# Nanobody variants against Nocardia farcinica adenylate kinase

The target is adenylate kinase from Nocardia farcinica, an enzyme that transfers phosphate between adenine nucleotides. The nanobody's site spans several helices and loops, mixing hydrophobic patches with charged side chains.

Target sequence: MRVVLLGPPGAGKGTQAVLLSEKLGVPHISTGDLFRANISQQTPLGREAQKYMDAGDLVPSDVTNRMVEARVNEPDAANGFVLDGYPRTVDQADALEKILGDMNSKLDAVLCFVVPEDTVVERMLARGRNDDTEDVIRNRMRVYREETEPLLDHYDGLVVTVDGVGEVDEVNERALRALGR

Starting nanobody: EVQLLESGGGEVQPGGSLRLSCAASGFTFSRPYMSWYRQAPGKQREWVSHINSGGSTDYAESVKGRFTISRDNAKNTLYLQMSSLRAEDTAVYYCARLVRNDIEEYYVWGQGTLVTVKP

All structures and outcomes here are computed rather than measured in a laboratory. Numbering runs sequentially along each chain, without an antibody scheme. Each round makes swaps in the incumbent, the best design so far, and is compared with it.

## Round 1

Q: In the binder's CDR3 loop, Arg97 hydrogen-bonds to the backbone of target Gly56, while Tyr106 has no steady contact. What does R97L/Y106Q do?

A: Predicted affinity falls, so the starting design stays. The variant cannot be placed reliably on the target. Leucine cannot make arginine's hydrogen bond, which may matter, but either swap could be responsible.

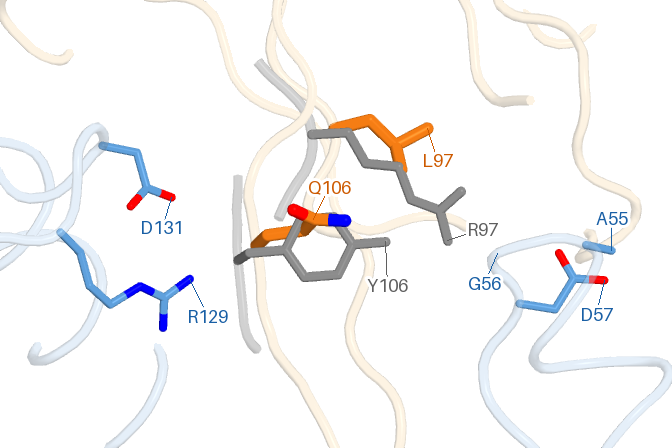
R97L/Y106Q near target Gly56, Asp57 and Asp131, with old side chains gray, new ones orange and target residues blue. Each close-up shows one of several predicted models, with close polar atoms joined by dashes; the text counts only contacts that most of the models share.

## Round 2

Q: Tyr33 in CDR1 rests against target Val143. Asp102 in CDR3 touches target Phe35, forms a salt bridge with Arg88 and shares a backbone hydrogen bond with Gly32. How does Y33V/D102L fare?

A: Predicted affinity is about the same, and the incumbent stays. Val33 still touches target Val143, and Leu102 meets target Thr31 and Phe35. Nonpolar packing may offset the lost polar bonds.

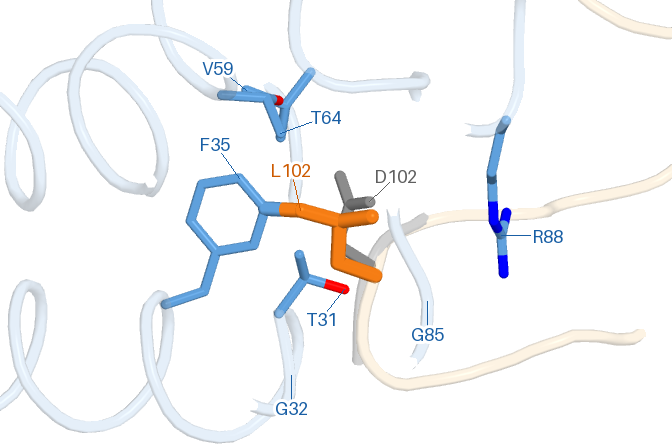
D102L beside target Thr31, Phe35 and Arg88.

## Round 3

Q: Pro32 in CDR1 makes no steady target contact. Does P32A matter?

A: The modelled interaction is essentially unchanged, so proline stays. Ala32 has no steady contact either. Elsewhere, gains and losses may cancel: binder Ser35, for example, picks up a hydrogen bond to target Asn139 as binder His50 loses one.

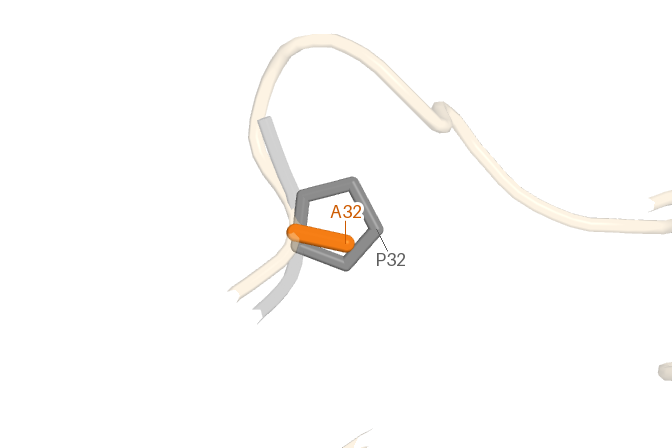
P32A, with no target residue close enough to draw.

## Round 4

Q: In CDR3, Leu98 touches target Val143, while Asp102 engages target Gly32, Phe35 and Arg88. What follows from L98Y/D102Y?

A: Predicted affinity rises, making this the incumbent. Tyr98 lies against target Arg140 and Val143. Tyr102 contacts target Phe35, Thr64 and Arg88 and hydrogen-bonds to Thr64 and Gln92. The larger rings probably fill the site better, though the credit cannot be divided.

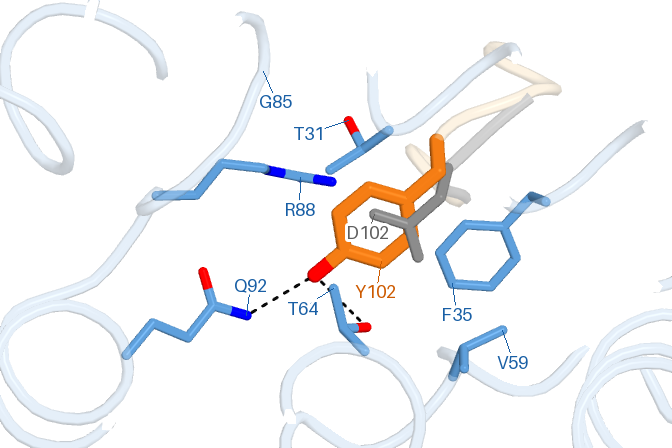
D102Y among target Phe35, Thr64, Arg88 and Gln92.

## Round 5

Q: Ser53 in CDR2 lacks a steady contact, while Tyr107 in CDR3 touches target Val136 and hydrogen-bonds to Asn139. What does S53I/Y107D bring?

A: The pair is computed to be favorable and is carried forward. Ile53 finds no steady partner, but Asp107 forms a salt bridge with target Arg140, which binder Glu105 releases. Position 107 may be the better place for that negative charge, although neither swap is isolated.

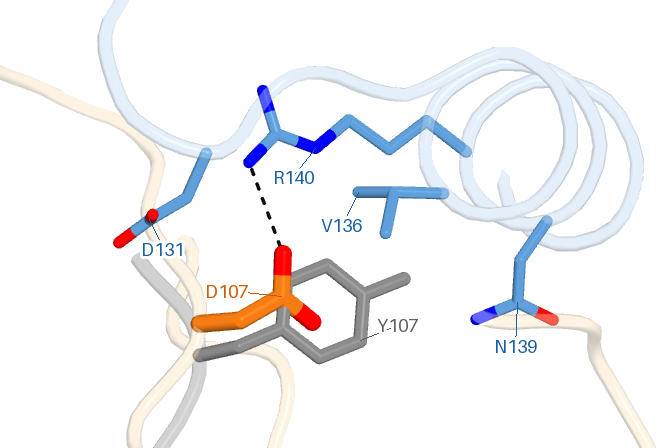
Y107D near target Val136, Asn139 and Arg140.

## Round 6

Q: Binder Tyr33 touches target Val143 and Glu146, hydrogen-bonding to the latter, and binder Arg97 bonds to the backbone of target Gly56. How does Y33M/R97Y compare?

A: It comes out about level in the prediction and is set aside. Met33 keeps the contact with target Val143, while Tyr97 both touches and hydrogen-bonds to target Gly56. Preserving these contacts may be enough.

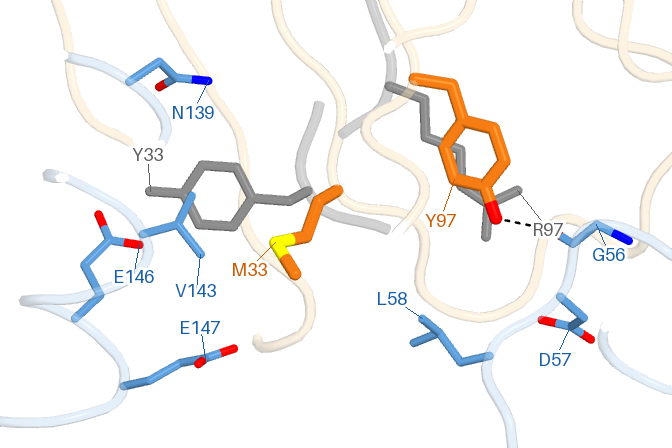
Y33M/R97Y with target Gly56, Val143 and Glu146.

## Round 7

Q: Ile103 in CDR3 nestles against target Phe35, Arg36 and Met53. What is the effect of I103E?

A: Predicted affinity decreases, and isoleucine stays. Glu103 touches target Arg36 and forms a salt bridge with it, but loses Phe35 and Met53. The charge pair apparently cannot repay the lost hydrophobic packing.

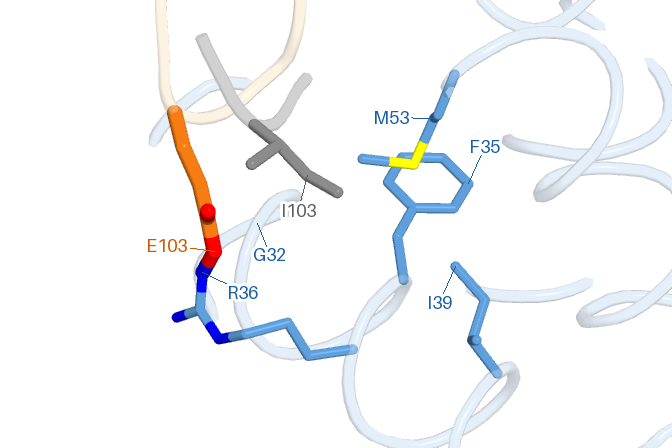
I103E beside target Phe35, Arg36 and Met53.

## Round 8

Q: Binder Tyr102 contacts target Thr31, Phe35, Thr64 and Arg88, with hydrogen bonds to Thr64 and Gln92. What happens with Y102Q?

A: The modelled interaction gets weaker, so the incumbent holds. Gln102 hydrogen-bonds to target Thr31 and touches Phe35, but no longer engages Thr64, Arg88 or Gln92. This single swap supports a role for the tyrosine, probably through its reach and broad ring.

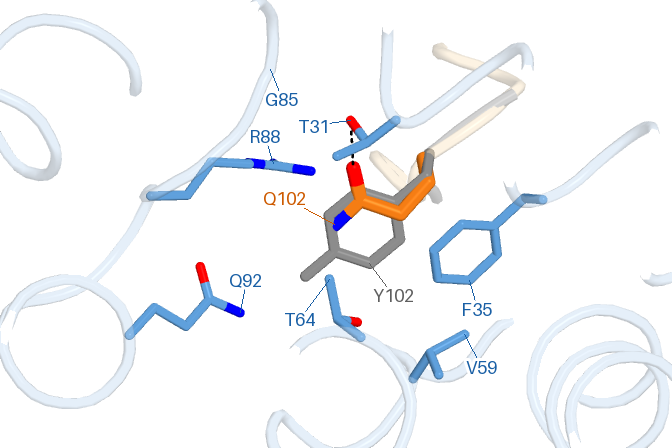
Y102Q among target Thr31, Phe35, Thr64 and Gln92.

## Round 9

Q: In CDR1, Gly26 only grazes target Ala55, and Ser35 just brushes target Asn139. Where does G26V/S35F land?

A: It probably comes out behind in the prediction and is not kept. Val26 remains marginal, while the binder's new Phe35 presses against target Asn139 and Val143. Binder Thr28, Tyr33 and Trp47 lose hydrogen bonds to the target, so the added bulk may disturb the fit.

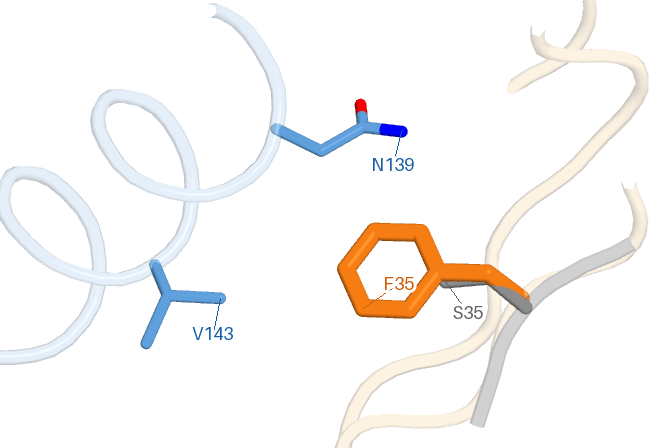
S35F beside target Asn139 and Val143.

## Round 10

Q: Binder Pro32 still has no steady target contact. What does P32A do in the present incumbent?

A: Predicted affinity increases, and the swap is carried forward. Ala32 makes no steady contact that would explain this. Binder Tyr33 shifts its hydrogen bond from target Glu146 to Glu147, and binder Arg97 adds contacts with target Ala55 and Gly56. Removing proline may let the loops settle in a way that helps only alongside the swaps kept since round 3.

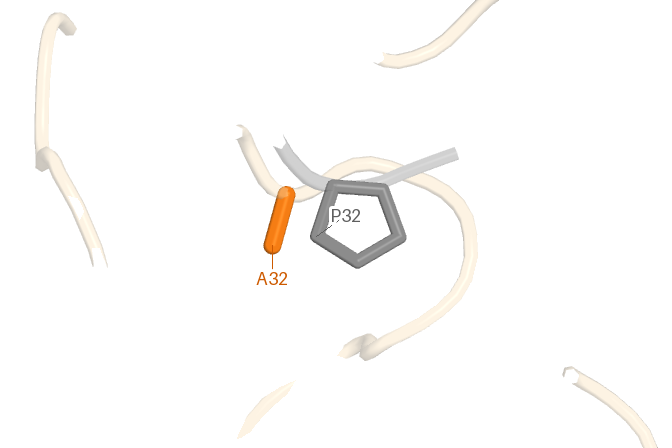
P32A, with no target residue within drawing range.

## Round 11

Q: Binder Tyr102 sits among target Thr31, Phe35, Met53, Leu58, Thr64 and Arg88 and hydrogen-bonds to Gln92. Binder Ile103 touches target Phe35, Arg36 and Met53. How does Y102W/I103F fare?

A: The pair is computed to be unfavorable and is dropped. Trp102 contacts target Thr31, Gly32, Phe35 and Val59, hydrogen-bonding to Thr31 and the Gly85 backbone instead of Gln92. Phe103 keeps isoleucine's partners and adds target Gly32. Either larger ring may fit less comfortably.

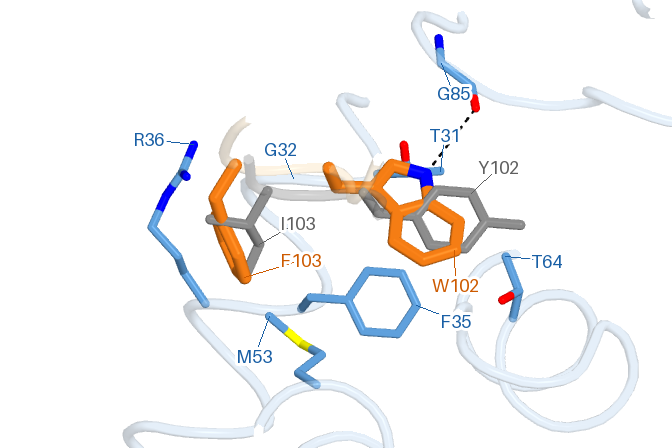
Y102W/I103F near target Thr31, Phe35, Arg36 and Gly85.

## Round 12

Q: In CDR3, Tyr98 lies against target Arg140 and Val143, and Asn101 against target Met53. What comes of Y98L/N101D?

A: Predicted affinity falls, leaving the incumbent in place. Leu98 keeps the same partners, while Asp101 trades target Met53 for a backbone hydrogen bond to target Arg88. The cost could lie in leucine's smaller surface or in partly burying aspartate's charge.

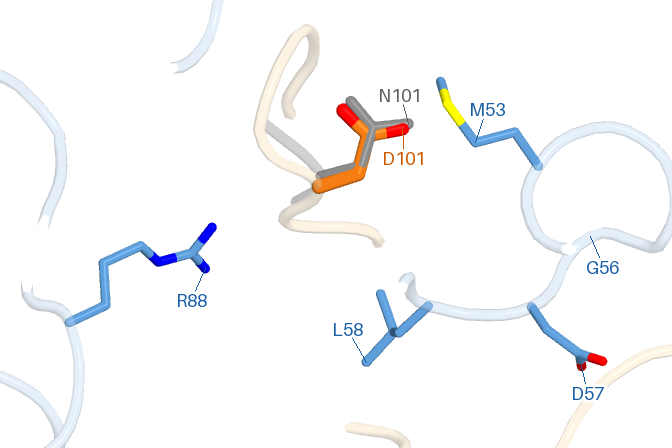
N101D near target Met53 and Arg88.

## Round 13

Q: Binder Tyr102 packs around target Phe35 and hydrogen-bonds to Gln92, while binder Asp107 pairs with target Arg140. What does Y102F/D107Y do?

A: The modelled interaction gets far weaker, and neither swap is kept. Phe102 retains much of the packing but lacks the hydroxyl for target Gln92. Tyr107 touches target Val136 and hydrogen-bonds to its backbone and to Asn139, while binder Ser35 and Trp47 lose their bonds to that asparagine. Losing these polar links together with the salt bridge plausibly explains the drop.

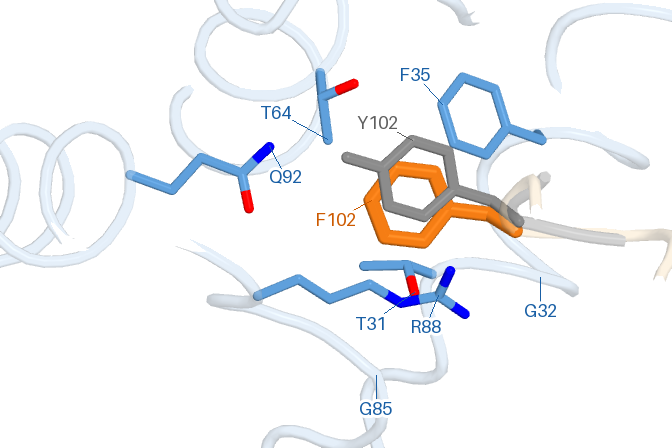
Y102F among target Phe35, Thr64, Arg88 and Gln92.

## Round 14

Q: Arg31 in CDR1 hydrogen-bonds to the backbone of target Leu58, and binder Asp107 pairs with target Arg140. How does R31D/D107Y compare?

A: It comes out behind in the prediction, so the incumbent stays. Asp31 has no steady contact. Tyr107 again exchanges target Arg140 for Val136 and Asn139, and binder Ser35 and Trp47 again lose their bonds to Asn139. The larger drop in round 13, which shares D107Y, suggests that the hydroxyl of binder Tyr102 matters too.

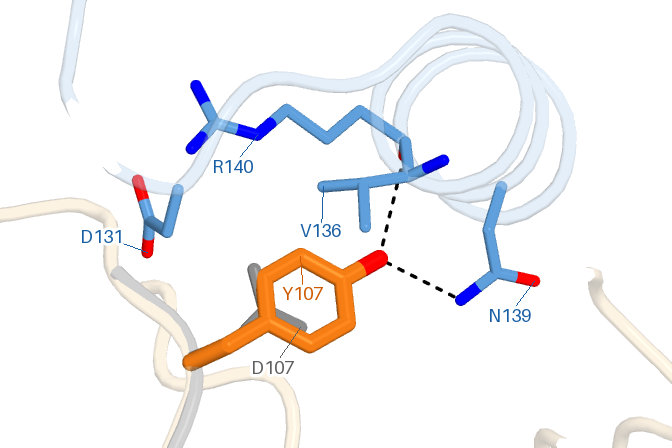
D107Y near target Val136, Asn139 and Arg140.

## What the predictions favor

The best design is that of round 10, carrying P32A/S53I/L98Y/D102Y/Y107D. It comes out far ahead of the start in the prediction, with a confidently modelled interface.

Final nanobody: EVQLLESGGGEVQPGGSLRLSCAASGFTFSRAYMSWYRQAPGKQREWVSHINIGGSTDYAESVKGRFTISRDNAKNTLYLQMSSLRAEDTAVYYCARYVRNYIEEYDVWGQGTLVTVKP

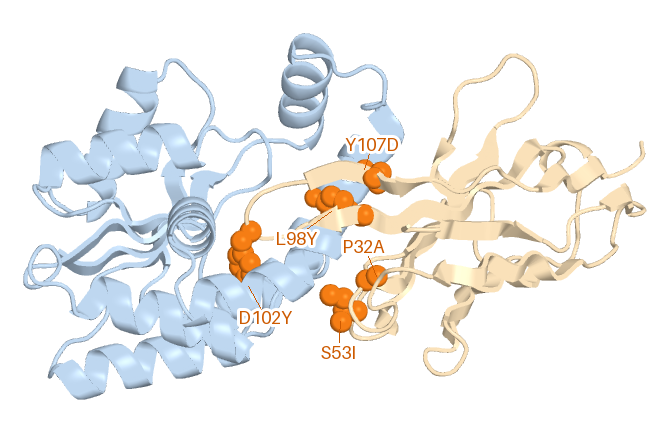
The whole final complex, with the target pale blue, the binder pale orange and side chains that differ from the start as orange spheres.

CDR3 carries much of the interface. The predictions favor tyrosine at binder position 102, whose ring packs around target Phe35 while its hydroxyl reaches Gln92, and a hydrophobic isoleucine at 103. They also favor binder Tyr98 over target Arg140 and Val143, and binder Asp107 beside Arg140, though both preferences rest on paired swaps.

Binder positions 33 and 97 appear more tolerant when they keep, respectively, packing against target Val143 and a hydrogen bond to target Gly56. Binder Ser35, Trp47 and His50 hydrogen-bond to target Asn139, an arrangement that seems worth preserving. Binder Ala32 helps only in the later background, and Ile53 has no demonstrated benefit of its own.

The predictions argue most directly against glutamine at binder position 102 and glutamate at 103. With less certainty, they also discourage phenylalanine or tryptophan at 102, tyrosine at 107 and bulk at 35.